Researcher: The target is an anti-sigma factor antagonist from Streptomyces, and the binder is an antibody Fv.

Target sequence: MTTHEGVPVVRLHGDLDEENVHDLDRLLAAAAAEGSTRTVVDLSRAHFVDSSVLHALLDAHAAHERAGAVLVLAGPLHVPVRRLFEVTGTAPAFRMADSLEAAITW

Starting design: VH: QVELVQSGAEVKKPGESLKISCKGSGYGFTSHAIGWVRQAPGKGLEWMGEIEFFDDDTEYSPSFQGQVTISADKSISTAYLQWSSLKASDTAMYYCARIGESPTSYEYWGQGTLVTVSS VL: DIALTQPASVSGSPGQSITISCTGTSSDVGRFYIDSWYQQHPGKAPKLMIYEVSERPSGVSNRFSGSKSGNTASLTISGLQAEDEADYYCSSDASNGPTIVFGGGTKLTVL

The predicted pose of the binder on its target:
């Protein structure tokens, strides 16, 4: 996790699955706890996301909403990742930006 | 409209350094990654790597890791490809390209820079 | 490592339909997704013809269509025309490595 202009950024690379969920959960919980109004998850380097990672993102979204903050997902998304959001019907649940820069300035 | 204009053709000798450029224009040009693609004479396309202007995050193909340096200057909308020591096998056409809506599809291409390395 | 295999050449007559195949294999447990096709005329930069498996960029003729089944993507050109004579490359993302891998290319000859 890095910080860009006061906004926590969690950047995901490669294939994301159950093996990554513990670390992802910790990073997203830490970001929610910092009291910032916005957290960005950058998916532009994620080539694959499975249902366990999707669940972690949904939980983080809910946690941010409860704290009065927002979670923004940054693209552009690789097709397998975008398809997961579409097939599961979860895309409308998230705030999506076309780039990391756009997500930072949400 | 997004456009990419590359620096001119180069004729070099083995062992010389070289830095070629790709200058972009158009709304939102620096919001997306720029890639470099090599094409040796009579051969196919080879992806070399790409860079994000926002944070200089760079990814290299394993075949080119340590062989070239990709860099960028957001303030002048320019990406660079650089060799510290050219080899004859570096003779090729080099294209820069920018993704469009998909991170794996190059929608906009520069005109190419021919690099000739011969003794 | 990901390899994308295309036939070296294909040919067709004006007005016919032809299909160019692109089959992916991986030498490790990495994943790939073949989603794009490029056309390249001699001396010119490549032009994106298909992205996201079957989408066409603005300005690309609907004679070009893309599809995918398993690890094989296909580019179909209907109503073949002389200007379609070019080299065609598929591309894929790849896990644990390069964002993009190109196929070896297919030379299309219009007879």
């Amino acid at each position: 996790m890095t910080t860009h202009e006061g906004v926590p950024v969690v950047r995901l690379h490669g294939d994301l699955d159950e093996e990554n969920v513990h670390d992802l959960d910790r990073l997203l919980a830490a970001a929610a706890a910092e009291g910032s109004t916005r957290t960005v998850v950058d998916l532009s380097r994620a080539h694959f996301v499975d249902s366990s990672v999707l669940h972690a993102l949904l939980d983080a979204h809910a946690a941010h909403e409860r704290a009065g903050a927002v979670l923004v997902l940054a693209g552009p998304l690789h097709v397998p990742v975008r398809r997961l959001f579409e097939v599961t019907g979860t895309a409308p649940a998230f705030r999506m930006a076309d780039s990391l820069e756009a997500a930072i300035t949400w | 409209q997004v456009e990419l204009v590359q620096s001119g053709a180069e004729v070099k000798k083995p062992g010389e350094s070289l830095k070629i450029s790709c200058k972009g224009s158009g709304y939102g040009f620096t919001s997306h990654a720029i890639g470099w693609v090599r094409q040796a004479p009579g051969k196919g396309l080879e992806w070399m790597g790409e860079i994000e202007f926002f944070d200089d995050d760079t990814e290299y193909s394993p075949s080119f890791q340590g062989q070239v340096t990709i860099s960028a200057d957001k303030s002048i909308s320019t990406a660079y490809l650089q060799w510290s020591s050219l080899k004859a096998s570096d003779t090729a056409m080099y294209y820069c390209a920018r993704i469009g809506e998909s991170p794996t599809s190059y929608e906009y291409w520069g005109q190419g820079t021919l690099v000739t390395v011969s003794s | 490592d990901i390899a994308l295999t295309q036939p070296a050449s294909v040919s067709g007559s004006p007005g016919q339909s032809i299909t160019i195949s692109c089959t992916g294999t991986s030498s490790d447990v990495g994943r790939f997704y073949i989603d794009s096709w490029y056309q390249q005329h001699p001396g010119k930069a490549p032009k994106l013809m298909i992205y996201e498996v079957s989408e066409r960029p603005s300005g690309v003729s609907n004679r070009f269509s893309g599809s995918k089944s398993g690890n094989t993507a296909s580019l179909t050109i209907s109503g073949l025309q002389a200007e379609d004579e070019a080299d065609y490359y598929c591309s894929s993302d790849a896990s644990n490595g390069p964002t993009i891998v190109f196929g070896g290319g297919t030379k299309l000859t219009v007879l």

Where is the site?

Modeller: It spans the target's loop residues His13 to Asp15, Ser44, Arg45, His47, Pro76, His78 and Ser99, strand residues His4 and Arg11, and helical residues Val79, Pro80, Leu100, Glu101, Ile104 and Thr105. Numbering is sequential along each chain, not by an antibody scheme. The structures are computer models, and the effects on binding are predicted from them, not measured.

Researcher: What does heavy P103Y do in CDR-H3?

Modeller: The starting design has no reliable pose, so Pro103's partners are unknown. The mutation is predicted to diminish binding. The mutant cannot be placed either, though losing proline's rigidity may loosen the loop.

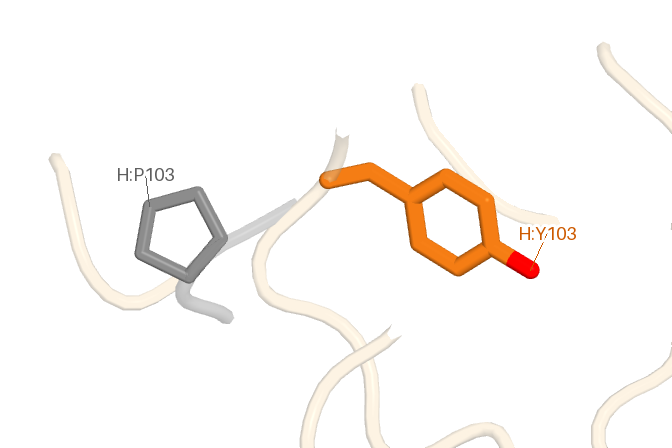
Heavy P103Y, with the old side chain gray and the new one orange; target residues, blue in close-ups, are too distant to appear. Dashes in these pictures mark polar contacts in a single prediction; the text follows the consensus of the predictions, so the two can differ.

Researcher: And heavy F54I, in CDR-H2?

Modeller: Phe54 has no contacts I can assign. By the model, this mutant is less likely to bind than the start. Its pose is uncertain, so I can only suggest that isoleucine lacks a useful aromatic surface.

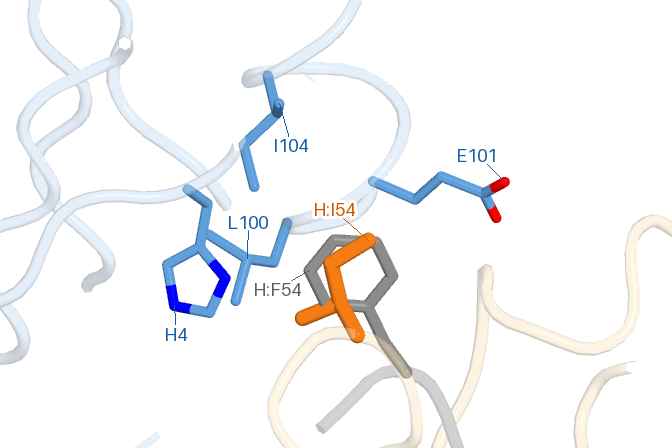
Heavy F54I, with target His4, Leu100, Glu101 and Ile104.

Researcher: What about heavy P103N?

Modeller: The proline's partners are again unknown, and predicted binding diminishes. No dependable pose emerges. With both a small polar residue and a large aromatic falling short, the backbone constraint may be what counts.

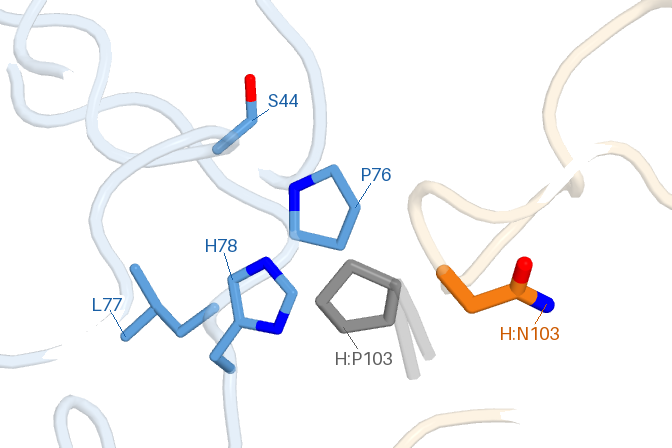
Heavy P103N, with target Ser44, Pro76, Leu77 and His78.

Researcher: How does heavy D55P fare in CDR-H2?

Modeller: Asp55 cannot be placed against the target. Proline there is predicted to diminish binding, and the pose stays unresolved. Removing the negative charge is apparently not enough to help.

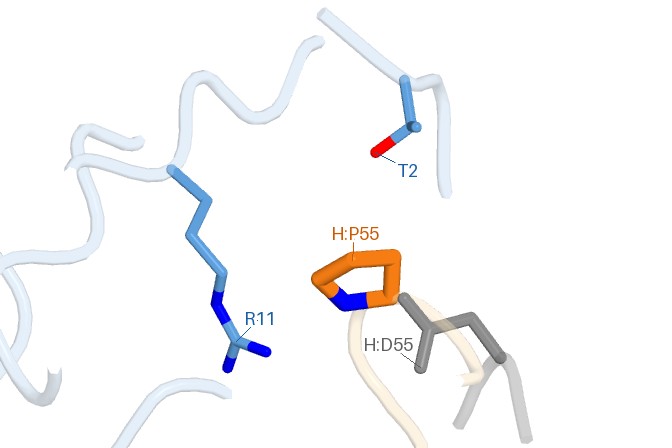
Heavy D55P, with target Thr2 and Arg11.

Researcher: And light P98N, in CDR-L3?

Modeller: Pro98's contacts are uncertain at this stage. The model makes the mutant less likely to bind. Asparagine could make the loop more flexible, but there is no trustworthy pose to check that against.

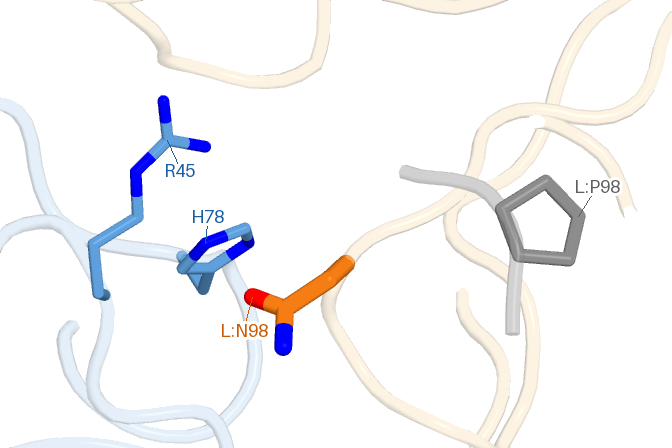
Light P98N, with target Arg45 and His78.

Researcher: What happens with heavy T104K, in CDR-H3?

Modeller: I cannot say what Thr104 touches in the start. Lysine is predicted to diminish binding. This mutant also lacks a settled pose, so contacts offer no explanation.

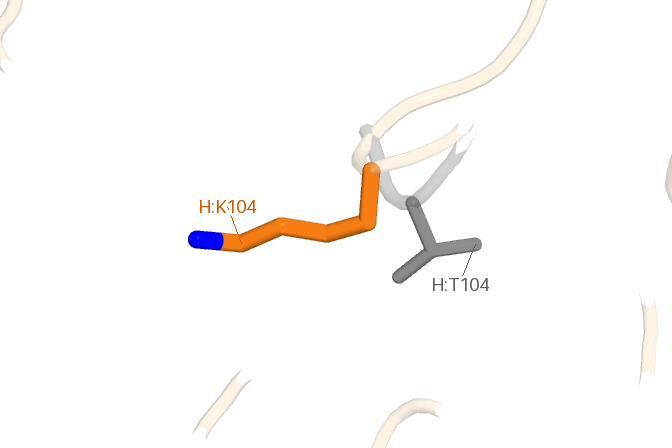
Heavy T104K, with no target residue near enough to draw.

Researcher: And light S95V, in CDR-L3?

Modeller: Ser95 likewise has no assignable partner. The mutant is less likely to bind, by the model, so the start remains the best design so far. A branched side chain might suit this turn poorly, but the placement is too doubtful to tell.

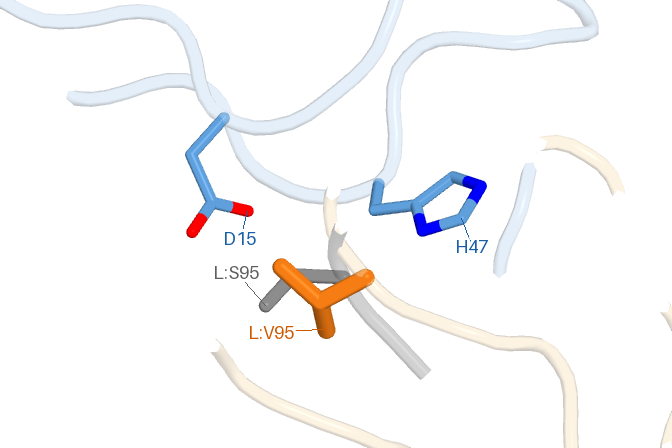
Light S95V, with target Asp15 and His47.

Researcher: What does heavy D55I do?

Modeller: It replaces the same unplaced aspartate and is predicted to boost binding, giving a new best design so far. There is now a credible pose, with Ile55 against target His4, Arg11 and Leu100. Isoleucine probably supplies nonpolar packing against these side chains, without the backbone restriction that proline imposes.

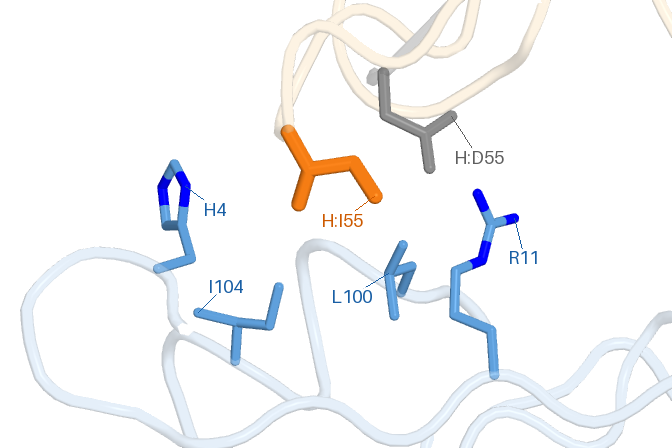
Heavy D55I, with target His4, Arg11, Leu100 and Ile104.

Researcher: With heavy Ile55 kept, what about light Y33D in CDR-L1?

Modeller: Tyr33 rests against target His47, His78 and Pro80. Aspartate is predicted to diminish binding, and the pose becomes unreliable. A short, charged side chain presumably cannot cover those rings as tyrosine does.

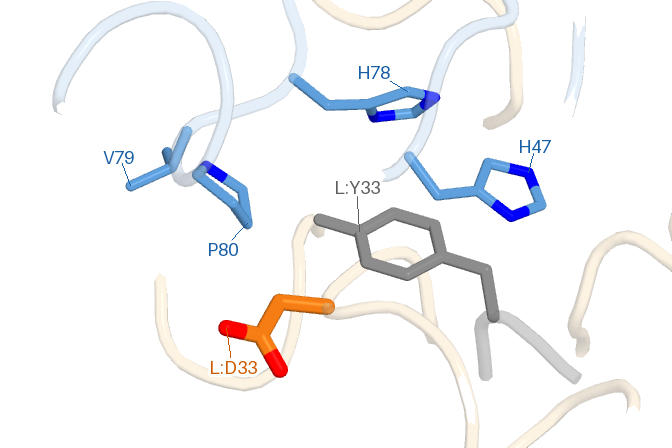
Light Y33D, with target His47, His78, Val79 and Pro80.

Researcher: And light Y33L?

Modeller: It replaces the same tyrosine, beside the target's two histidines and proline. By the model, this mutant is less likely to bind than the best design so far. It too loses a clear pose, suggesting that hydrophobicity alone cannot replace the flat ring or its hydroxyl.

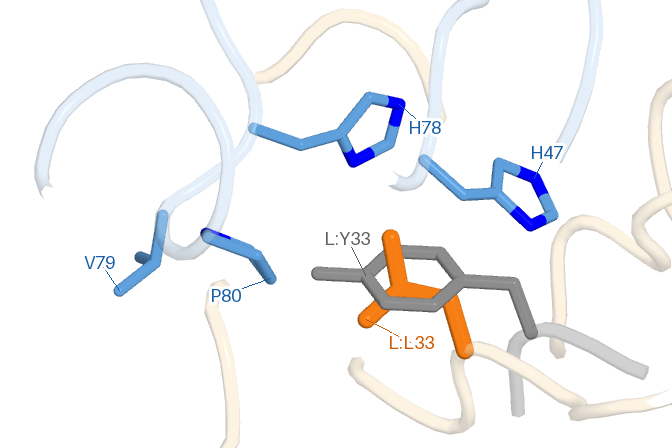
Light Y33L, with target His47, His78, Val79 and Pro80.

Researcher: How about heavy P103V?

Modeller: In the best design so far, Pro103 nestles against target Ser44, Pro76 and His78. Valine is predicted to diminish binding. It only grazes Pro76, and although heavy Thr104 picks up packing there, that seems not to compensate. Proline's ring may both shape the loop and fit this patch.

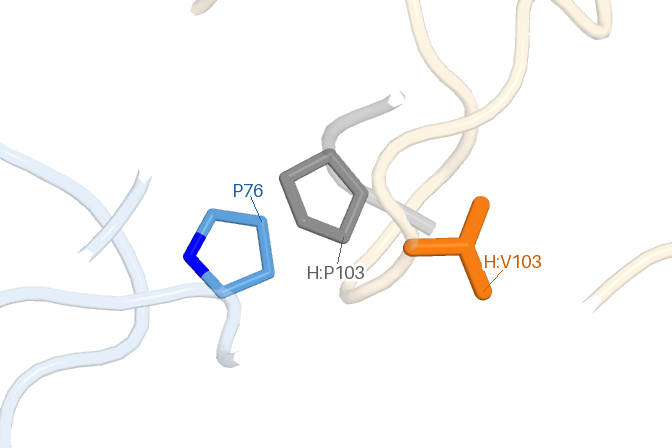
Heavy P103V, with target Pro76.

Researcher: What does light G97K do in CDR-L3?

Modeller: Gly97 just brushes target His13. The mutation is predicted to boost binding and is carried forward. Lys97 hydrogen-bonds to His13 through its backbone, while light Asp93 and the backbone of light Ala94 also gain bonds to that histidine. Heavy Ser31 gains one to target Glu101. The benefit may come from a resettled loop more than from the added charge.

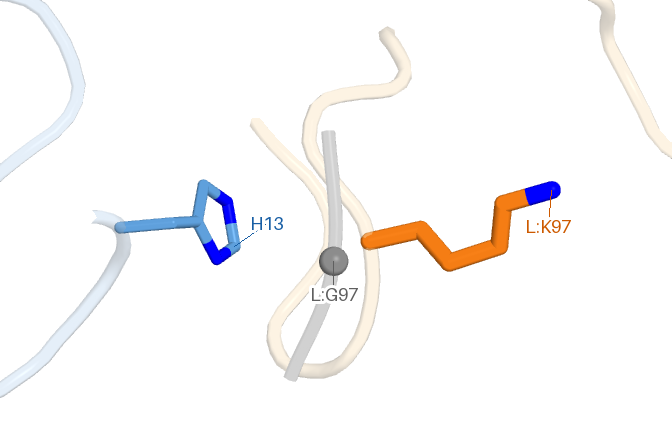
Light G97K, with target His13.

Researcher: On that double mutant, what about heavy P103G?

Modeller: Pro103 still lies against target Ser44, Pro76 and His78. With glycine the design is far less likely to bind, by the model, and can no longer be placed reliably. Glycine removes both the packing surface and the backbone constraint, which plausibly explains the large drop.

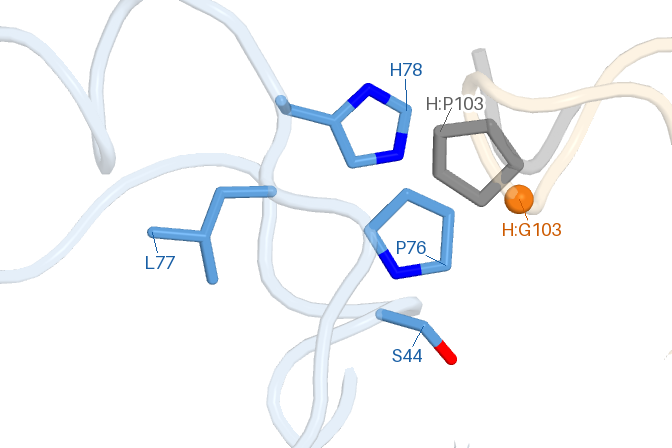
Heavy P103G, with target Ser44, Pro76, Leu77 and His78.

Researcher: And light A94V, in CDR-L3?

Modeller: Ala94 hydrogen-bonds to target His13 through its backbone. Valine is predicted to boost binding greatly, making this the best design so far.

Val94 keeps that bond, and the changes lie elsewhere. Light Tyr33 gains packing against target Gly14 and hydrogen bonds to the side chain and backbone of Asp15, while leaving His78. Light Pro98 loses a backbone hydrogen bond to target Arg45. The effect looks indirect: the bulkier residue may shift the light-chain loops so that the tyrosine is better placed.

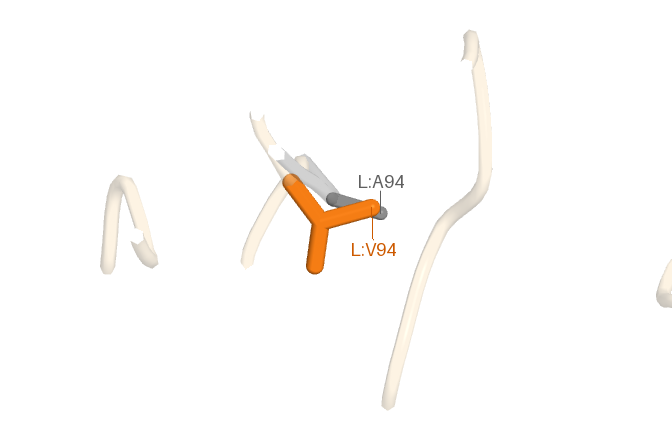
Light A94V, with no target residue near enough to draw.

Researcher: With light Val94 included, what does light Y33K do?

Modeller: Tyr33 now contacts target Gly14, Asp15 and His47, with those hydrogen bonds to Asp15. Lysine is predicted to diminish binding sharply. It forms a salt bridge with Asp15 and still meets His47, but loses the Gly14 packing and the bond to Asp15's backbone. Light Asp93 also loses its bond to target His13. A charge pair seems a poor substitute for tyrosine's combined ring and hydroxyl.

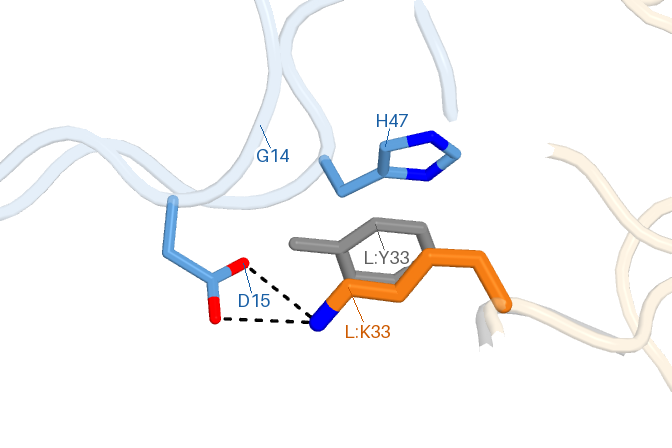
Light Y33K, with target Gly14, Asp15 and His47.

Researcher: Which design ranks highest overall?

Modeller: The one carrying heavy D55I, light G97K and light A94V. By the model, it is far more likely to bind than the start, and its interface is predicted with confidence.

Its sequence: VH: QVELVQSGAEVKKPGESLKISCKGSGYGFTSHAIGWVRQAPGKGLEWMGEIEFFIDDTEYSPSFQGQVTISADKSISTAYLQWSSLKASDTAMYYCARIGESPTSYEYWGQGTLVTVSS VL: DIALTQPASVSGSPGQSITISCTGTSSDVGRFYIDSWYQQHPGKAPKLMIYEVSERPSGVSNRFSGSKSGNTASLTISGLQAEDEADYYCSSDVSNKPTIVFGGGTKLTVL

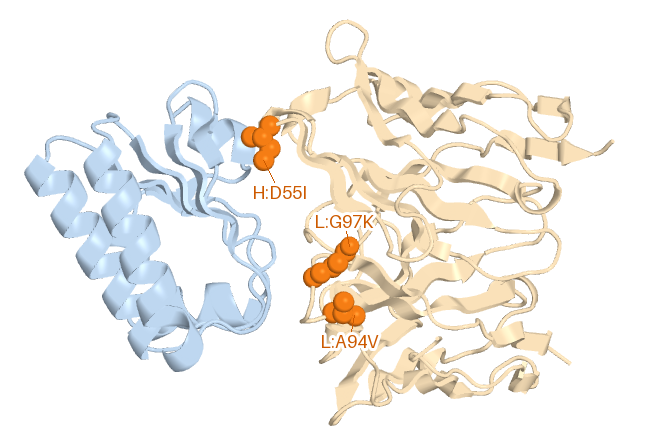
The final complex, with the target pale blue, the binder pale orange, and heavy D55I, light G97K and light A94V as orange spheres.

Researcher: What does this target want from a binder?

Modeller: On the heavy chain, the predictions favor nonpolar packing: aromatic Phe54 against target His4, Glu101, Ile104 and Thr105, branched Ile55 against His4, Arg11 and Leu100, and rigid Pro103 against Ser44, Pro76 and His78.

On the light chain, they favor Tyr33 for packing and hydrogen bonding around target Gly14, Asp15 and His47, and a CDR-L3 that presents its backbone to target His13. Val94 and Lys97 are preferred there, probably for loop shape, since Lys97 is not among the final model's contacts.

Complementary charges complete the modelled interface, though no mutant tests them. Heavy Glu50 and light Asp93 pair with target Arg45, heavy Asp57 with target Arg11, and light Arg31 with target Asp15.

The predictions argue against replacing heavy Pro103 or light Tyr33, even for a salt bridge, and against aspartate or proline at heavy position 55. They also disfavor heavy F54I and T104K and light S95V and P98N, although those comparisons rest on uncertain poses.